# Shaping a nanobody against an SseB N-terminal domain protein

A phenylalanine on one of the target's helices sits in the middle of this site, touched by all three CDR loops of the starting nanobody. The target is an SseB protein N-terminal domain-containing protein from Comamonadaceae.

Target sequence: MSSDILTALESKLQSAQQGQCSAPELFEEMLASQIIVLLDKPIAEDGRWDPTARPLTLNSPNGFAVMALFTMHEKAAPWVQQAPAHVHALFVDFAWIVRGLAPQVGLVINPGDALGLELQPETAQKLAVAARNLPTA

Starting nanobody: QVQLVESGGGLVQSGDSLRLSCTASGRISQFAILGWYRQAPGKRRELVADILAELTPTYADSVKGRFTISRDNTKDTVYLQMNSLKPEDTAVYYCNAEGLFNNVQYWGKGTQVTVSS

Predicted structure:
Amino acid sequence: MSSDILTALESKLQSAQQGQCSAPELFEEMLASQIIVLLDKPIAEDGRWDPTARPLTLNSPNGFAVMALFTMHEKAAPWVQQAPAHVHALFVDFAWIVRGLAPQVGLVINPGDALGLELQPETAQKLAVAARNLPTA
Amino acid sequence: QVQLVESGGGLVQSGDSLRLSCTASGRISQFAILGWYRQAPGKRRELVADILAELTPTYADSVKGRFTISRDNTKDTVYLQMNSLKPEDTAVYYCNAEGLFNNVQYWGKGTQVTVSS
Repeated sequence: MSSDILTALESKLQSAQQGQCSAPELFEEMLASQIIVLLDKPIAEDGRWDPTARPLTLNSPNGFAVMALFTMHEKAAPWVQQAPAHVHALFVDFAWIVRGLAPQVGLVINPGDALGLELQPETAQKLAVAARNLPTA
Repeated sequence: QVQLVESGGGLVQSGDSLRLSCTASGRISQFAILGWYRQAPGKRRELVADILAELTPTYADSVKGRFTISRDNTKDTVYLQMNSLKPEDTAVYYCNAEGLFNNVQYWGKGTQVTVSS
């Protein structure tokens, strides 16, 4: 629908790539954002992540597994075609994702796209600490 | 290429304080993680302290309560305040930075800290 309009997170990613947004500003936006995860089972009837569903996970060339996350459905579409078991898209809070992430797993936002970002497992865990310290909504 | 230059090391007595500085040739706001590592002779390099952007820092258990990491983005400098120094803190201290959009780590050449009893 709005493929030419950047989300707030995508705008921060673009600005950070151009040196116009600092790492603190980008991480604050990420922690306040919802993001798409691709799951291997249908979304639960209540609209939540089925606890038995596993998210799409890729192997980083840097030597660790990464959970794939997407800012928009258009960014996820190529991966649905390549990973046919993971066709169920769910918007979730990024802060919730990092709080639940296994310590050896990193994150990749928009893999293969110009607006991509990879976070090493250690970086993701530090974001999880920050997420736990956020004020209540 | 970013260059990291440490300073502030030296020989001190047990119980003394030192402040290490690491100045970057580029903007430190572009790094996801800034940190300090140390390596004693015959031992592996170990994390002393690091900080993700401007969020809560992480410290090795052996230095908690004695060392403080901080940053000054206007001077592109990261600091390590080391209080209540012990002979076990004797090591070469290295500044480290990790880029936001690449996994390249940048290392300083190190500064020696020697704590006599």

Every structure and change in binding described here is computed, not measured. Each candidate is compared with the parent sequence, meaning the best design so far. Mutations are always in the binder, and numbering runs sequentially along each chain, with no antibody scheme.

## CDR1 and the CDR3 edge

The first candidate combines F31I and F101R. Phe31 in CDR1 only grazes target Ala23, while Phe101 in CDR3 rests against target Ala16, Gln17 and Leu117. Predicted binding is reduced, and no reliable bound arrangement emerges. Arginine may suit that largely nonpolar patch badly, though either mutation could be responsible.

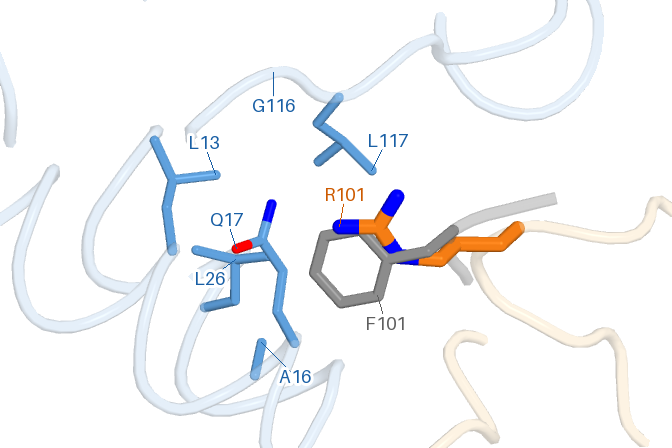
F101R near target Ala16, Gln17 and Leu117, with the old side chain gray, the new one orange and target residues blue. These views use one predicted model apiece and draw its polar contacts as dashes; the text counts only contacts that most of the models share.

Next come A32L and N103S. Ala32 touches target Phe27, the central phenylalanine, and Asn103 lies against target Asn62 and hydrogen-bonds to Glu118 and Gln120. This candidate is a poorer predicted binder, and its placement is uncertain. Serine may be too short for those hydrogen bonds, or leucine may fit awkwardly here.

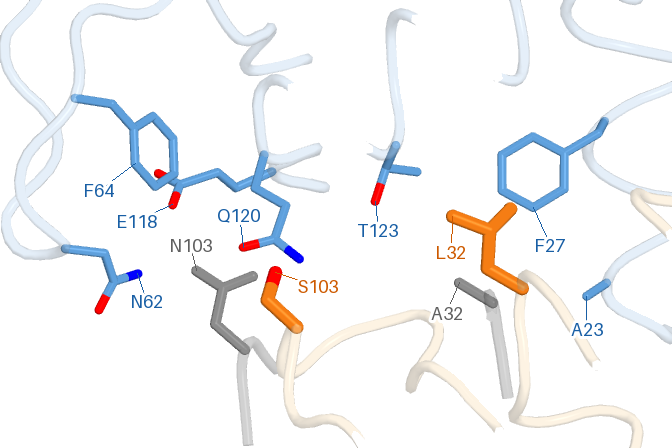
A32L and N103S, with target Phe27, Asn62, Glu118 and Gln120.

## CDR2 and target Lys126

P57T replaces a CDR2 proline that has no consistent contact with the target. Predicted binding is much stronger, and this becomes the parent sequence. Thr57 makes no lasting contact either, but neighboring Thr56 now leans on target Lys126 and hydrogen-bonds to its backbone. Proline restricts backbone geometry, so removing it probably lets the loop settle against the helix.

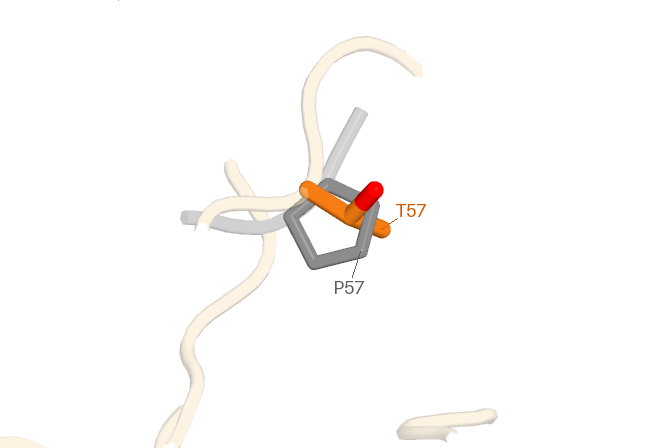
P57T, with no target residue close enough to be drawn.

D50N removes the charge from Asp50, which forms a salt bridge with target Lys126. The mutation is computed to be strongly unfavorable, leaving no dependable model of the complex. Asparagine is nearly the same size as aspartate, which points to the charge as what matters.

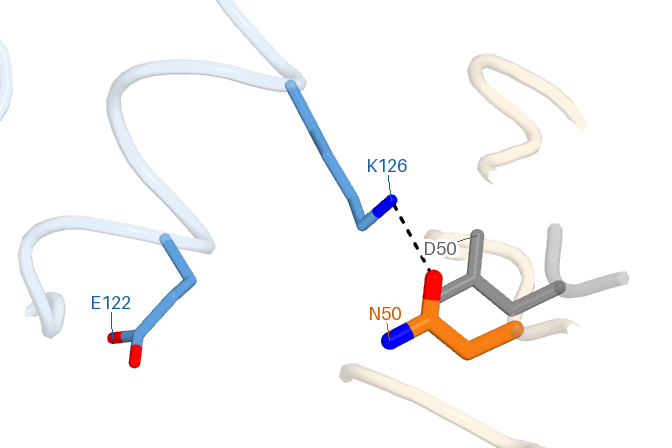
D50N beside target Glu122 and Lys126.

D50E keeps the charge that pairs with target Lys126 and adds one methylene. Predicted binding is far weaker, again without a clear docking position. Taken together, the two variants suggest that the salt bridge needs both a carboxylate and aspartate's shorter reach.

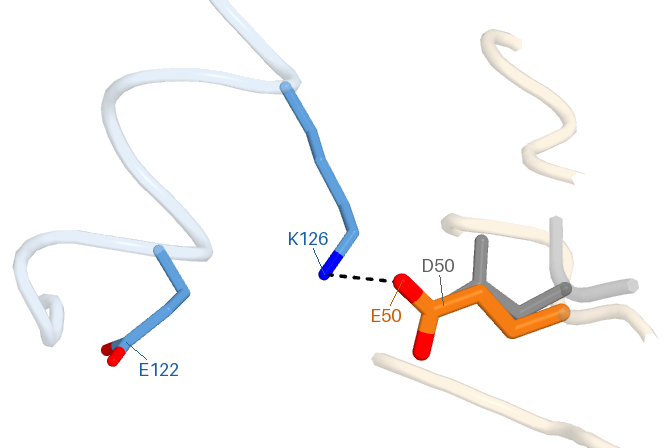
D50E beside target Glu122 and Lys126.

## The faces of the target helices

L55K puts a charge on CDR2 where Leu55 contacts target Ala130. It is predicted to destabilize the complex. Lys55 merely brushes target Asn133. Binder Arg71 takes over from Glu54 against target Pro24, Ala53 leaves target Phe27, and Thr56 loses its hydrogen bond. Losing a nonpolar anchor seems to shift the loop.

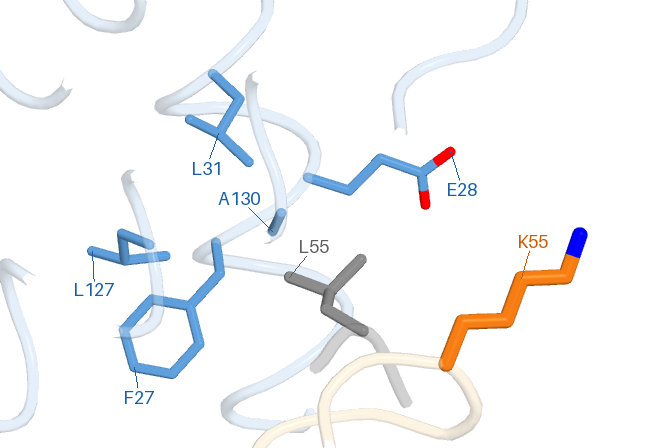
L55K with target Phe27, Leu31, Leu127 and Ala130.

L52W enlarges a CDR2 leucine nestled among target Phe27, Lys126 and Leu127. The result is a much poorer predicted binder that cannot be placed with confidence. The space between the two helices is probably too tight for an indole.

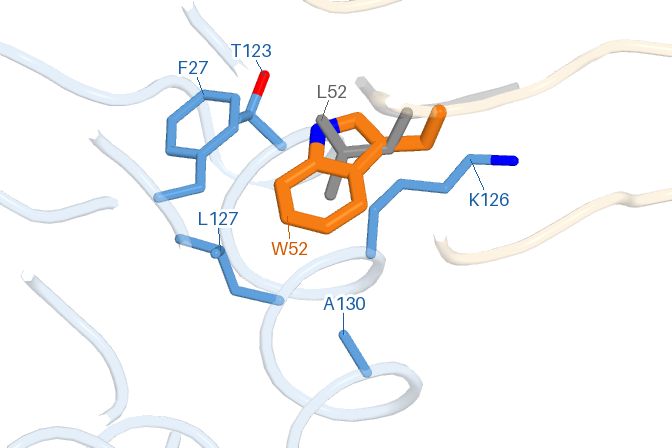
L52W among target Phe27, Thr123, Lys126 and Leu127.

In CDR3, L100G deletes the side chain covering target Ala23, Leu26 and Phe27. Predicted binding is sharply reduced, with no well-defined complex. Glycine likely costs both buried hydrophobic surface and loop rigidity.

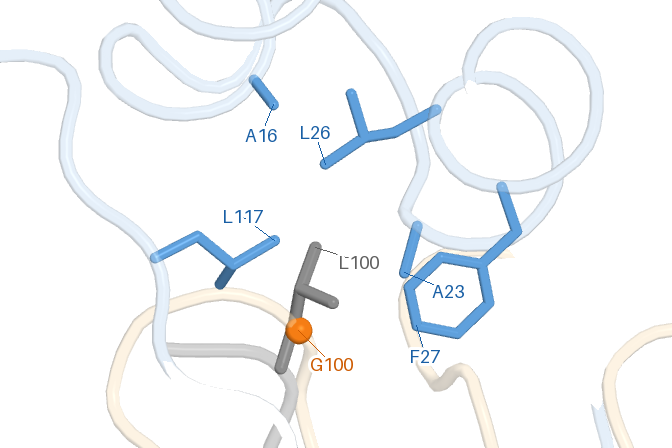
L100G with target Ala23, Leu26, Phe27 and Leu117.

T56S removes a methyl group from Thr56, which touches target Lys126 and Val129 and hydrogen-bonds to the lysine's backbone. Predicted binding is weaker. Ser56 keeps the hydrogen bond and the Val129 contact but no longer packs against Lys126, and binder Glu54 loses target Pro24. The methyl apparently helps seat the loop.

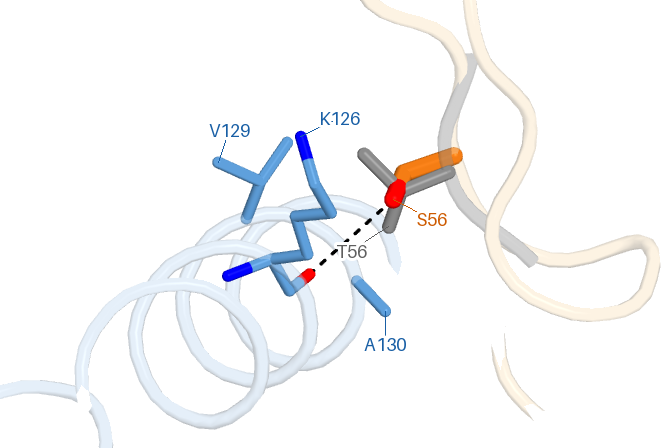
T56S against target Lys126, Val129 and Ala130.

## Around target Ala23, Pro24 and Phe27

A32M lengthens the CDR1 alanine that meets target Phe27. Predicted binding is essentially unchanged, so the parent sequence stays. Met32 reaches target Thr123 as well as Phe27, and binder Leu55 also picks up that ring. The extra packing may only offset the cost of ordering a flexible side chain.

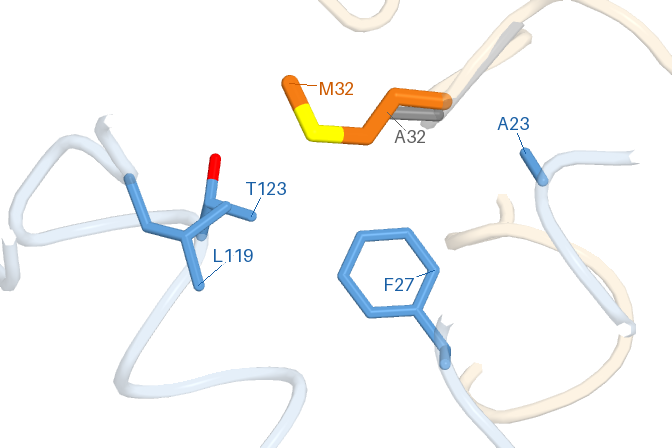
A32M with target Ala23, Phe27, Leu119 and Thr123.

A53K introduces lysine where Ala53 of CDR2 sits against target Pro24 and Phe27. This is predicted to destabilize the complex severely, and no trustworthy pose remains. A long, charged side chain is probably hard to accommodate against two nonpolar rings.

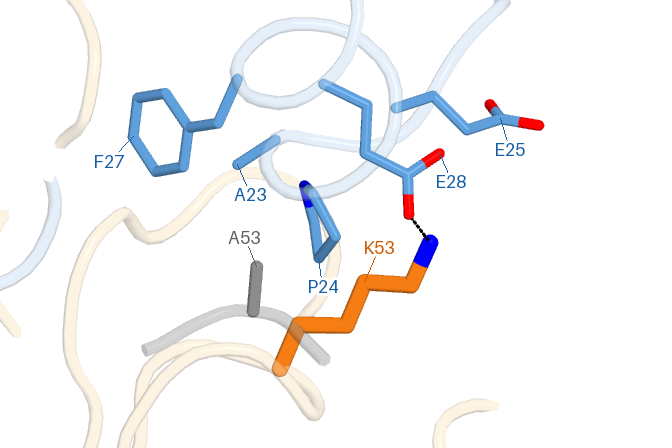
A53K near target Ala23, Pro24, Phe27 and Glu28.

S29D alters a CDR1 serine whose backbone hydrogen-bonds to the backbone of target Ala23. Predicted binding is improved, and S29D joins P57T in the parent sequence. Asp29 keeps the hydrogen bond and adds contact with target Ser22. A target helix begins at Ala23, so the negative charge may also suit its partially positive N-terminal end.

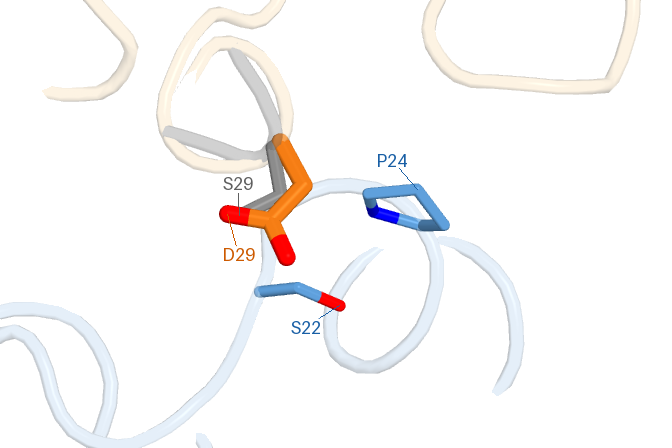
S29D beside target Ser22 and Pro24.

Another candidate pairs A32L with A53V. Both alanines touch target Phe27, and Ala53 also meets target Pro24. It is a better predicted binder, and both mutations carry forward. Leu32 adds target Thr123 and Val53 adds target Ala23, although binder Ile33 and Thr58 lose their contacts with target Lys126, and Leu52 loses target Phe27. Modestly larger aliphatic groups plausibly fill the space around the ring better, but this pair alone cannot apportion the credit.

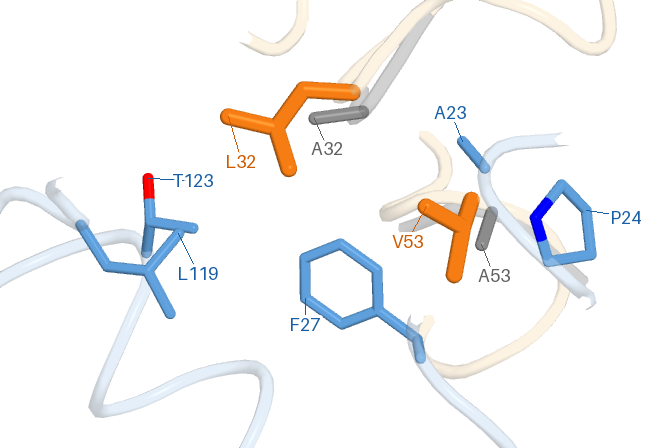
A32L and A53V with target Ala23, Pro24, Phe27 and Thr123.

F31Y and L100W arrive together. Phe31 skims target Ala23, and Leu100 by now contacts target Ala23, Leu26, Phe27 and Leu117. The pair is computed to be highly unfavorable. Tyr31 remains peripheral, while Trp100 additionally reaches target Met30, Leu119 and Leu127, and binder Leu55 and Phe101 gain contacts too. However, Leu32 comes off target Phe27, and Thr56 loses both its packing and its hydrogen bond with target Lys126. The tryptophan may wedge the nanobody out of position, though its effect is not isolated.

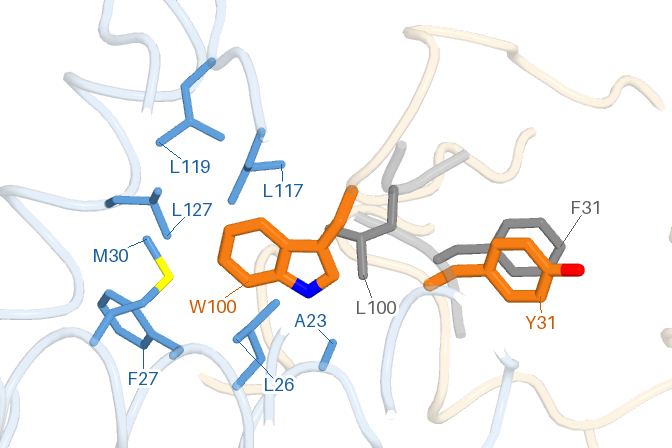
F31Y and L100W with target Ala23, Phe27, Met30, Leu119 and Leu127.

D29Y and T56Q change two residues that hydrogen-bond to the target backbone. Asp29 bonds to target Ala23 and touches Ser22, while Thr56 bonds to target Lys126 and rests on it and Val129. Predicted binding is greatly reduced, and the binding geometry is unresolved. Tyrosine may crowd the start of the helix and glutamine may overshoot threonine's hydrogen bond, but the two effects cannot be separated.

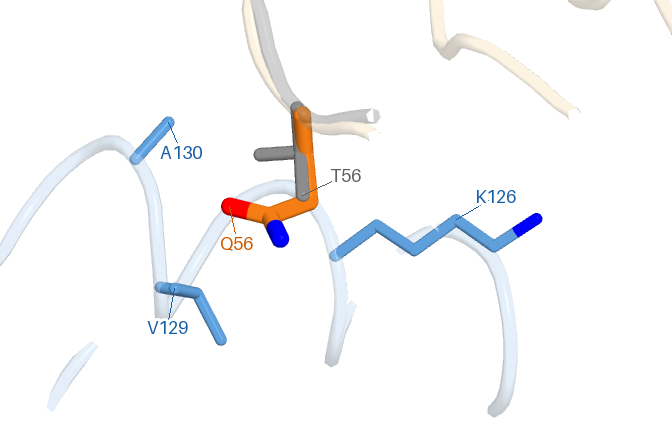
T56Q with target Lys126, Val129 and Ala130.

V53A trims the valine lying on target Ala23, Pro24 and Phe27, while binder Leu32 stays. Predicted binding is much weaker. Ala53 touches the same residues, and binder Leu55 gains target Phe27, so the contacts do not explain the loss. The reversion does show that the prediction depends on Val53 when Leu32 is present, perhaps because valine fills the space more snugly.

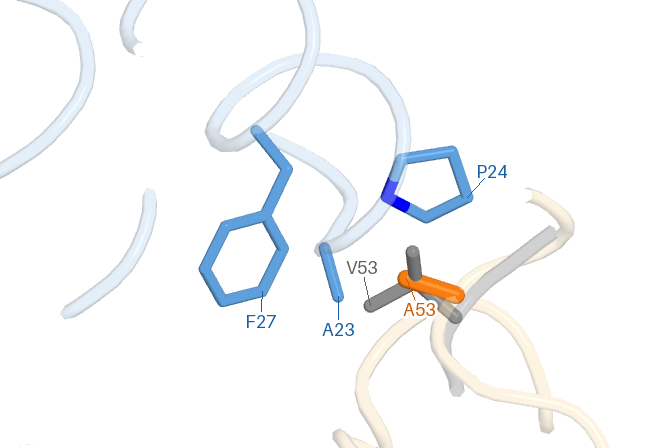
V53A against target Ala23, Pro24 and Phe27.

## The interface as a whole

The best design carries S29D, A32L, A53V and P57T. It is a far better predicted binder than the starting nanobody, and its interface is modelled with confidence.

Final sequence: QVQLVESGGGLVQSGDSLRLSCTASGRIDQFLILGWYRQAPGKRRELVADILVELTTTYADSVKGRFTISRDNTKDTVYLQMNSLKPEDTAVYYCNAEGLFNNVQYWGKGTQVTVSS

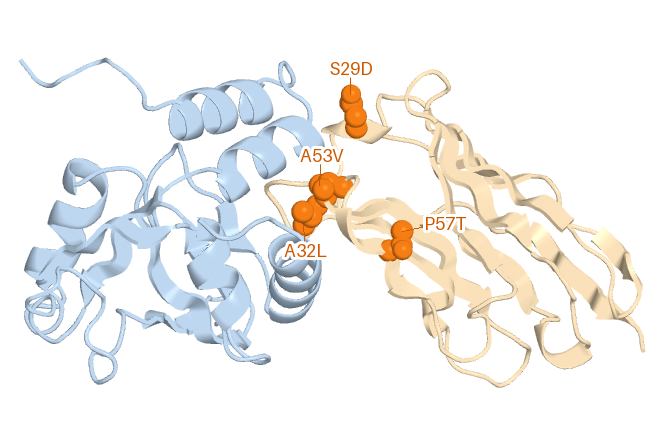
The final complex, with the target pale blue, the binder pale orange and the side chains that differ from the start as orange spheres.

The predictions favor medium-sized aliphatic side chains over the helical surface around target Phe27 and Leu127, supplied by binder Leu52, Val53, Leu55 and Leu100. Leu32 is accommodated alongside Val53, with no evidence that it helps alone. Binder Phe101 covers the neighboring patch at target Ala16 and Leu117, though it is never varied by itself.

Around that core, they favor short polar residues: binder Asp50 for the salt bridge to target Lys126, Thr56 for that lysine's backbone, and Asp29 at the start of the helix by target Ala23. Threonine is preferred over proline at binder position 57, apparently because it lets Thr56 engage.

The changes to avoid, by these predictions, are lysine at binder position 53 or 55, tryptophan at 52 and possibly 100, and any change to the charge or length of Asp50. Trimming Val53, Thr56 or Leu100 is also disfavored. Extra contacts are no guarantee of stronger predicted binding, particularly when they come at the expense of Thr56's hold on the target helix.